Side-chain requirements of a minibinder for a Coprobacillaceae phosphatase 2C domain protein

An exposed β-sheet surface poses a mixed chemical problem: backbone groups need hydrogen-bond partners, while nonpolar side chains lie beside charged ones that are costly to remove from water. Such a site is examined here on a protein phosphatase 2C domain-containing protein from Coprobacillaceae.

Target sequence: MIKEYSKIGEYHIANHKKSEDYLLSEDNENMMFLCLADGVSSCENSLQGAKVISNKVKDIVAHIDLFHFDEEVIKKLVIDELQYSLRQISQNENIDFLSLSSTLLFVYYNKRKNKTLVFSLGDSLSLTVFNKEIEIVSYPVQNFQGIYTVTHHNIKEHTHIHIFDGCFQNIYLFSDGAWKEMFEENKIKKSIKDILIRKDYQMLDNYFNHCHNYDDCSYIGGTF

Starting binder: MKVKVKELSPPKNGHYRVSLSFSEDDDEWSQRVLLPAGSRSLRESVEFFLSSFMGSGDFDISV

Predicted complex (target, then binder):
């Protein structure tokens, strides 16, 4: 089962813009795929960039056996294909390559091999629930100068990959506008923790609906 | 703030699975996290997580 949620932030409302969060998911006989790409708000074509890279990684995992390779090869293969795709769009549509800037967080479960891949670049967060405890699966990576995106140089050094045997019972992917409302002073808020543990998507939606968000707020929940 | 690291399982598939126990004054809590292992030691991976996600604070880490 897959649950998607997106809420436009106050910044985009005030500037008469659409959300630049892009959610892409698929559950079929061969895989479960969850992808969240956050287009950089200061970049003119970032939503297009987010869509291109999300659909490209979905095609990659559907057609290439990534689990055949080690983590460094997987990282290089994915990043090179994403940057190549963005450069083709830039050239074909005369769009500045840097304006296509986006983060990328995806979770891919191969049902035949019973293996999971998590790929994280940027400031999104993923977590799972196990034995009534919350486990952070991937965490935001940024420095004081900003976040890392798919259009940056040397992004392999800032990309995190995890490979697991098996699947999660469930997983959540959160944009920064979402997870920043879940933590207070570096600690997950108790009310959110309880909602996540119960997997109560209606209450989770209600929580975010009542938040005053400057940035776009998005999440994906997957039950395997 | 004091941080105690507990490895929950041996390193597997290039990551550490840990429980971080935080204590400051009378407040105590814990957080499970998966950390990339790579070429970093467990302590270094915890330090990177704390600086990246939890910000620049005074952390007294015991492994």
């Amino acid at each position: 089962m897959i649950k998607e949620y997106s809420k436009i932030g106050e910044y985009h409302i005030a500037n008469h813009k659409k959300s630049e969060d892009y959610l892409l998911s698929e559950d079929n006989e061969n895989m479960m795929f969850l992808c969240l790409a956050d287009g950089v708000s200061s970049c003119e074509n970032s939503l297009q960039g987010a869509k291109v890279i999300s659909n490209k990684v979905k095609d990659i995992v559907a057609h290439i056996d990534l689990f055949h390779f080690d983590e460094e090869v997987i990282k290089k293969l994915v990043i090179d294909e994403l940057q190549y795709s963005l450069r083709q769009i830039s050239q074909n549509e005369n769009i500045d390559f840097l304006s296509l800037s986006s983060t990328l967080l995806f979770v891919y479960y191969n049902k035949r091999k019973n293996k999971t891949l998590v790929f994280s670049l940027g400031d999104s967060l993923s977590l799972t629930v196990f034995n009534k405890e919350i486990e952070i699966v991937s965490y935001p990576v940024q420095n004081f100068q900003g976040i890392y995106t798919v259009t940056h140089h040397n992004i392999k050094e800032h990309t995190h990959i995890h490979i697991f045997d098996g699947c999660f019972q469930n997983i959540y992917l959160f944009s920064d506008g979402a997870w920043k409302e879940m933590f207070e002073e570096n600690k997950i808020k108790k009310s959110i923790k309880d909602i996540l543990i119960r997997k109560d998507y209606q209450m989770l939606d209600n929580y975010f609906n009542h938040c005053h968000n400057y940035d776009d707020c998005s999440y994906i929940g997957g039950t395997f | 703030m004091k941080v105690k690291v507990k490895e929950l399982s041996p390193p597997k598939n290039g990551h550490y699975r840990v429980s971080l126990s935080f204590s400051e004054d009378d407040d105590e809590w814990s957080q499970r996290v998966l950390l990339p292992a790579g070429s970093r030691s467990l302590r270094e991976s915890v330090e990177f997580f704390l600086s990246s996600f939890m910000g620049s604070g005074d952390f007294d880490i015991s492994v």

All structures and binding effects described here are predicted rather than measured. Each variant is made from the current lead, initially the starting design. Residues numbered up to 63 belong to the binder, and all higher numbers refer to the target.

(1) Trp29Glu, Gln31Met, Val33Trp and Ser52Phe together give much lower predicted affinity. In the lead, Trp29 rests against target Lys187, Gln31 hydrogen-bonds to the Ile134 backbone, Val33 touches Ile136 and Ser52 touches Tyr139. The variant has no reliable pose, so a lost hydrogen bond and crowding by larger rings are only possible causes.

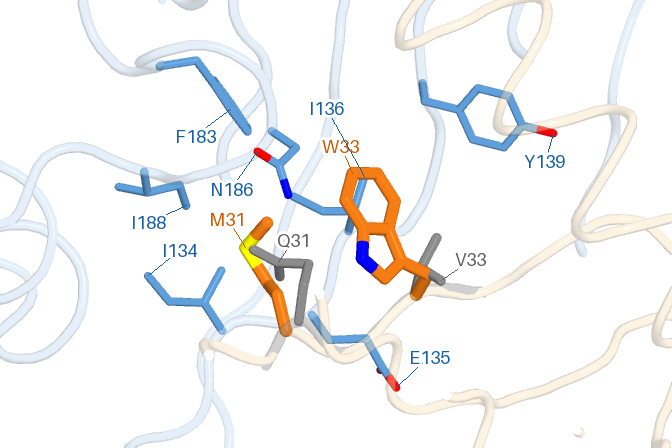
Gln31Met and Val33Trp near Ile134, Ile136 and Tyr139, with old side chains gray, new ones orange and target residues blue. Here and below, any dashes link polar atoms that lie close in one sampled model; the text counts only contacts that most of the models share.

(2) The helix pair Ser52Val and Met54Leu is computed to be unfavorable. Position 52 exchanges target Tyr139 for Val141, and binder Phe48 also leaves Tyr139. Leu54 still touches Asn186 but lacks the backbone hydrogen bond made by Met54. These losses may outweigh the packing gained elsewhere.

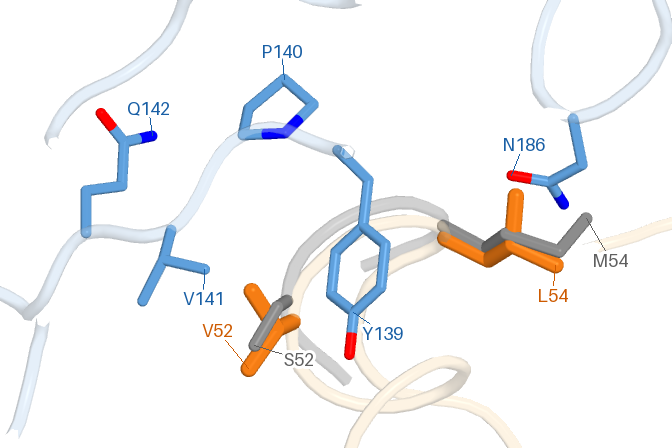
Ser52Val and Met54Leu with target Tyr139, Val141 and Asn186.

(3) With Asn13Tyr and Leu34Arg, predicted affinity is essentially unchanged. Loop residue 13 gives up a hydrogen bond to the target Ile163 backbone, gaining one to Asp165 and nearby packing. Strand residue 34 gains a salt bridge to Glu135 but leaves Phe164. The gains and losses plausibly cancel, and neither mutation is kept.

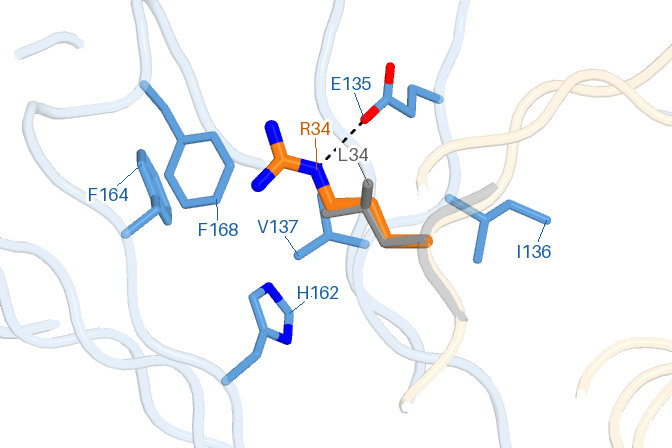
Leu34Arg with target Glu135, Val137 and Phe164.

(4) His15Phe with Phe53Arg lowers predicted affinity sharply. Position 15 retains its contact with target Phe164. Phe53, on the helix, occupies a hydrophobic pocket lined by Leu125, Ile136, Tyr139, Pro140, Trp179 and Phe183. Arginine instead hydrogen-bonds to Tyr139 and Asn186 as the binder shifts, suggesting that its charge suits the pocket poorly.

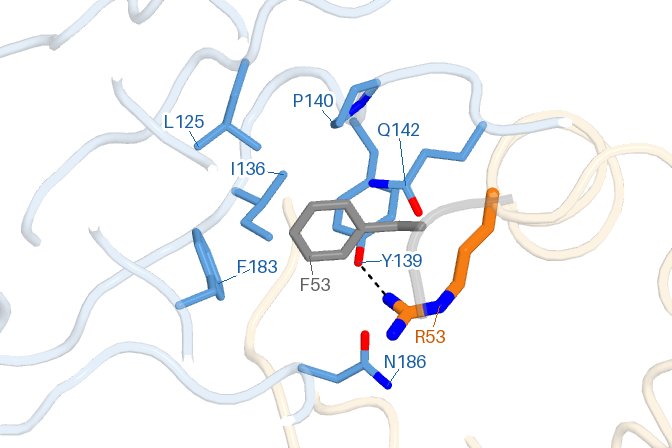
Phe53Arg with target Leu125, Tyr139, Phe183 and Asn186.

(5) The combination of Arg17Lys, Asp27Ser, Ser52Leu and Met54Arg is computed to be strongly unfavorable. Lys17 preserves the salt bridge to target Glu135, but Ser27 loses the one to Lys187. Leu52 adds contact with Pro140, and Arg54 leaves Asn186 to pair with Glu185. Between them, Phe53 loses Leu125 and Tyr139, so disturbed pocket packing may contribute.

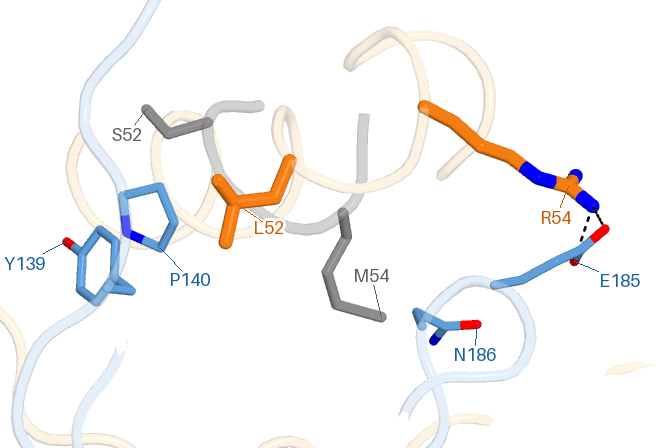
Ser52Leu and Met54Arg with target Tyr139, Pro140, Glu185 and Asn186.

(6) For Asn13Pro, Gly14Thr, His15Tyr and Ser56Val, predicted affinity is higher, and this variant becomes the current lead. Thr14 takes over from Asn13 in hydrogen-bonding to the target Ile163 backbone, and its own backbone bonds to His162. Tyr15 covers His162 as well as Phe164. Pro13 and Val56 make no persistent contact, although their contributions cannot be separated from the others.

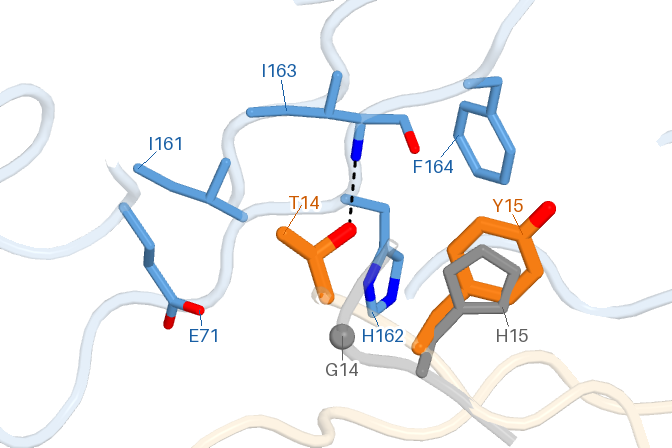
Gly14Thr and His15Tyr with target His162, Ile163 and Phe164.

(7) Phe48His and Ser51Arg, both on the helix, are computed to be favorable and are carried forward. His48 replaces packing against target Tyr139, Val141 and His160 with a hydrogen bond to Tyr139, while Arg51 has no stable partner. Elsewhere, Arg32 gains a salt bridge to Glu133 and Val33 reaches Tyr139, but Thr14 and Met54 lose backbone hydrogen bonds. These mixed changes identify no single cause.

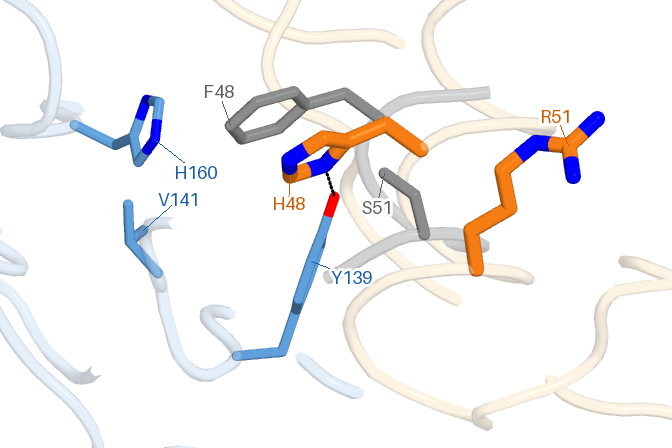
Phe48His and Ser51Arg with target Tyr139, Val141 and His160.

(8) Introducing Thr14Tyr, Arg17Asn, Arg32Trp and Pro36Lys leaves predicted affinity far lower. The variant cannot be placed with confidence. In the lead, both arginines pair with target Glu135, and Arg32 also with Glu133. Removing these charges is a plausible cause, though Thr14 against Glu71 and Pro36 against Tyr139 and His160 are replaced too.

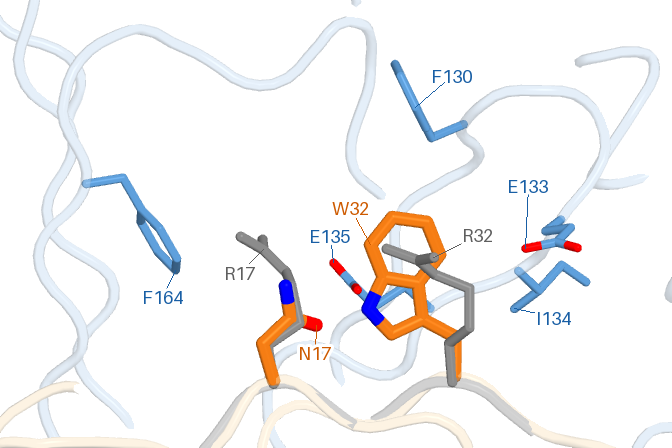
Arg32Trp and Arg17Asn, laid onto the earlier design's pose, with target Phe130, Glu133 and Glu135.

(9) Tyr15Gln, Trp29Asp, Arg32Asp and His48Leu are jointly computed to be highly unfavorable. No dependable pose emerges. Asp32 would put a negative charge beside target Glu133 and Glu135, where repulsion is likely. The rings at positions 15 and 29 and the His48 hydrogen bond are also removed.

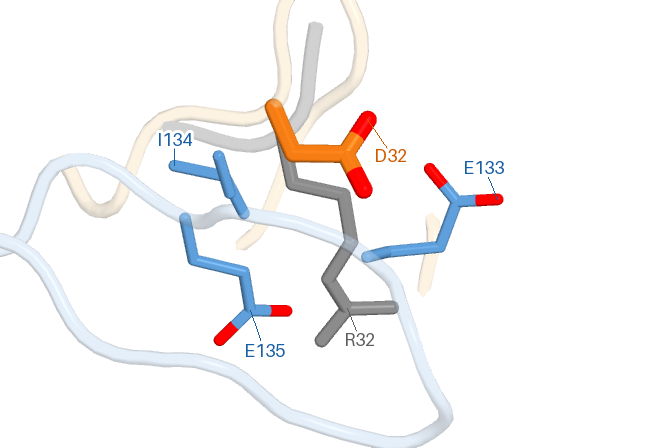
Arg32Asp with target Glu133, Ile134 and Glu135.

(10) Trp29Gly with Arg32Lys yields lower predicted affinity. Glycine scarcely reaches target Lys187, and the Asp27 salt bridge to that lysine disappears, suggesting that the tryptophan helps position it. Lys32 keeps the backbone pairing with Ile136 and bridges to Glu133, whereas the broader guanidinium group of arginine also bridges to Glu135.

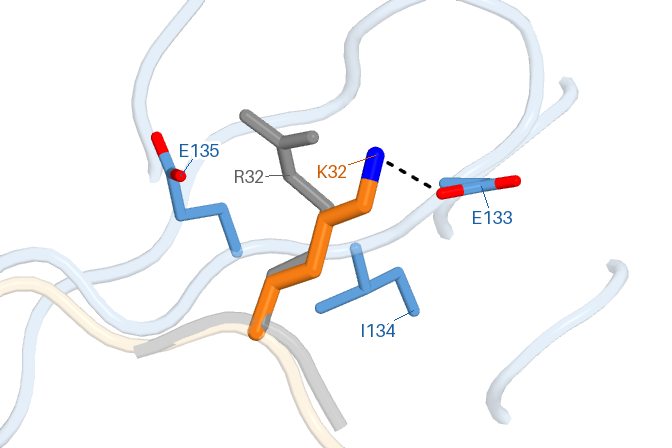
Arg32Lys with target Glu133, Ile134 and Glu135.

(11) When Thr14Tyr, Arg17Val, Val33Tyr and Leu34Met are combined, predicted affinity is much lower. Val17 cannot form the salt bridge to target Glu135. Tyr33 keeps Ile136 but loses Tyr139, as does the His48 hydrogen bond. Met34 trades Phe164 for His162, and Tyr14 adds Ile163. Lost charge at position 17 and excess bulk at 33 are both candidate explanations.

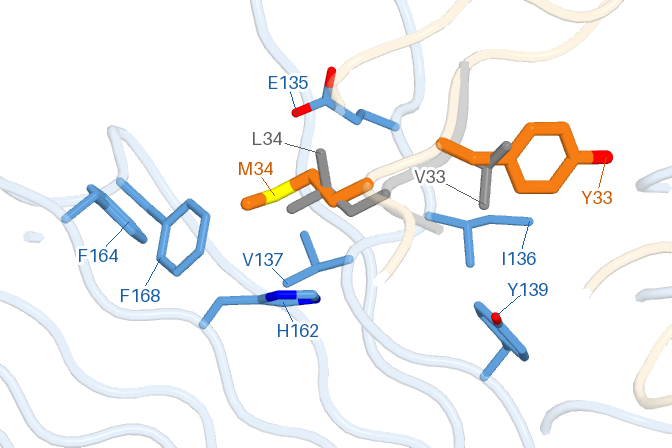
Leu34Met and Val33Tyr with target Ile136, Tyr139, His162 and Phe164.

(12) Pro36Asn plus Phe53Glu is computed to be very unfavorable. Glu53 abandons target Leu125, Pro140, Trp179 and Phe183, lying against Tyr139 and His160 in a shifted pose. Asn36 finds hydrogen bonds to Glu71 and the Ile161 backbone, but these apparently cannot compensate for leaving a pocket where a carboxylate would be costly to bury.

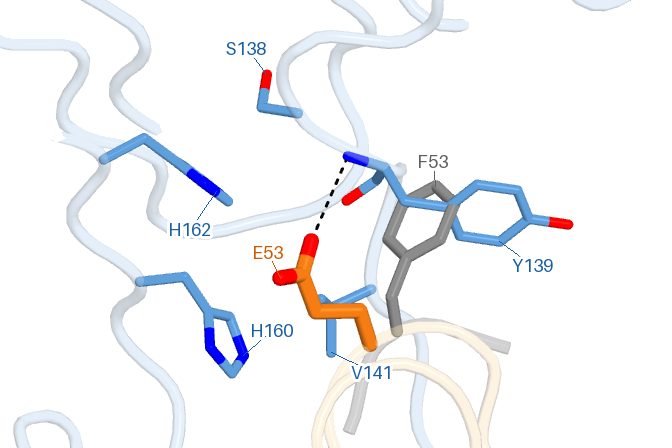
Phe53Glu, with the old binder laid onto the new pose, near target Tyr139 and His160.

(13) Val33Leu and Phe53Val give far lower predicted affinity. Leu33 holds target Ile136 but not Tyr139. The binder shifts, and Val53 lies outside the pocket by Tyr139 and His160, its backbone bonded to that of Gln142. Nonpolar character alone seems insufficient at position 53; reach probably matters too.

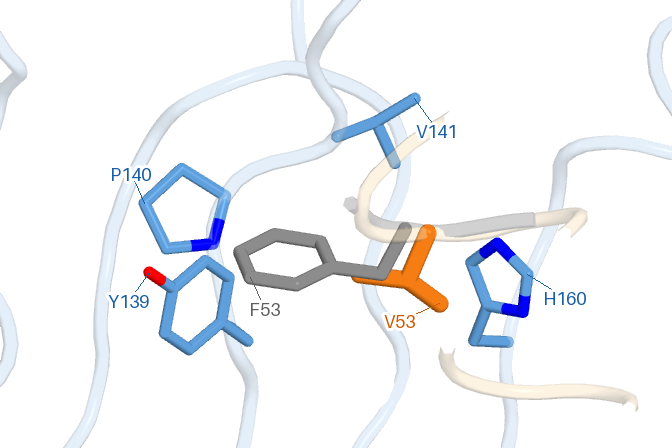
Phe53Val, with the old binder laid onto the new pose, near target Tyr139, Pro140 and His160.

(14) The pair Val33Ile and Phe53Met is computed to be unfavorable. Ile33 retains both Ile136 and Tyr139 on the target. Met53 stays in the pocket, touching Leu125, Tyr139, Pro140 and Phe183, but misses Trp179. A long nonpolar chain may partly substitute for the ring, consistent with a smaller penalty than in the other Phe53 variants.

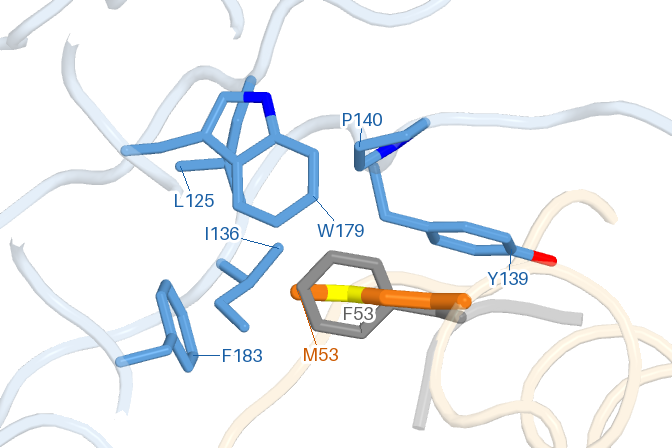
Phe53Met with target Leu125, Pro140, Trp179 and Phe183.

(15) With Leu34Val and Gly38Asp, predicted affinity is higher, and both enter the current lead. Valine, which generally suits β-strands, preserves the packing of leucine and its backbone bond to target Ile136. Asp38 gives a previously unengaged loop position a hydrogen bond to His160. Thr14 and Tyr15 gain bonds to His162 and the Ile163 backbone, respectively, while His48 loses its bond to Tyr139. Either mutation could account for the gain.

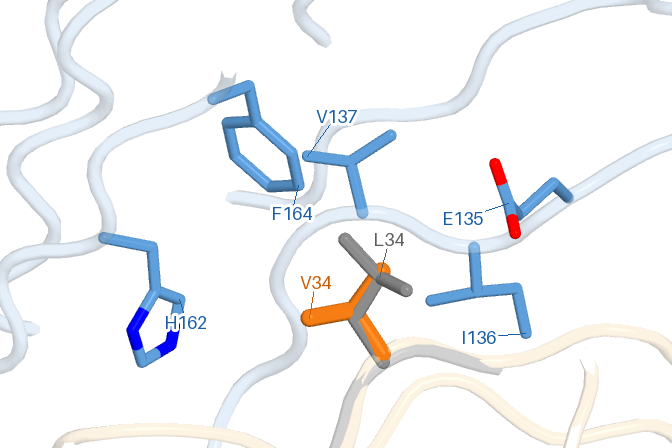
Leu34Val with target Glu135, Ile136, Val137 and Phe164.

(16) Tyr15Phe, Gln31Leu, Asp38Ser and Met54Phe lower predicted affinity greatly. Positions 15, 31 and 54 keep their packing partners. However, Phe15 and Leu31 lack the hydrogen bonds to the target backbone at Ile163 and Ile134, and Ser38 no longer bonds to His160. Thr14 also exchanges its bonds to Ile161 and His162 for one to Glu71. The pattern suggests that packing cannot replace this polar network.

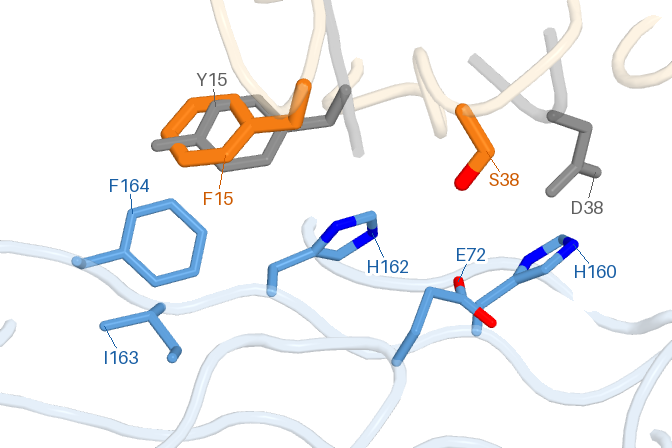
Tyr15Phe and Asp38Ser with target His160, Ile163 and Phe164.

The best design overall is variant 15, with much higher predicted affinity than the start and a confidently modelled interface. It carries Asn13Pro, Gly14Thr, His15Tyr, Leu34Val, Gly38Asp, Phe48His, Ser51Arg and Ser56Val.

Final binder: MKVKVKELSPPKPTYYRVSLSFSEDDDEWSQRVVLPADSRSLRESVEHFLRSFMGVGDFDISV

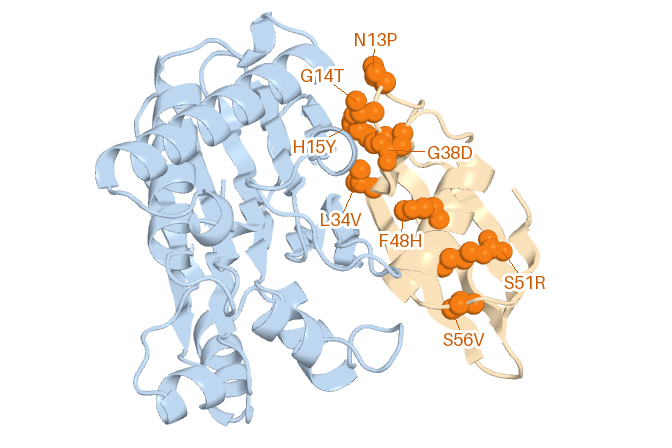
The final complex, with the target pale blue, the binder pale orange and side chains that differ from the start as orange spheres.

Because every variant combines mutations, preferences at single positions remain inferences. The predictions favor a binder strand whose backbone pairs with target Ile136 through positions 32 and 34, with modest aliphatic side chains at 33 and 34, and a helix that places Phe53 in the pocket by Leu125, Trp179 and Phe183. Around this core, they favor arginines at 17 and 32 facing the Glu133 and Glu135 patch, and Asp27 and Trp29 at Lys187. Hydrogen-bonding side chains complete the interface: Gln31 at the Ile134 backbone, and Thr14, Tyr15 and Asp38 along the target strand from His160 to Ile163. The predictions disfavor charged or small residues at 53, bulky rings at 33, neutral or acidic replacements for the two arginines, and substitutions that preserve packing while deleting hydrogen bonds to the target backbone.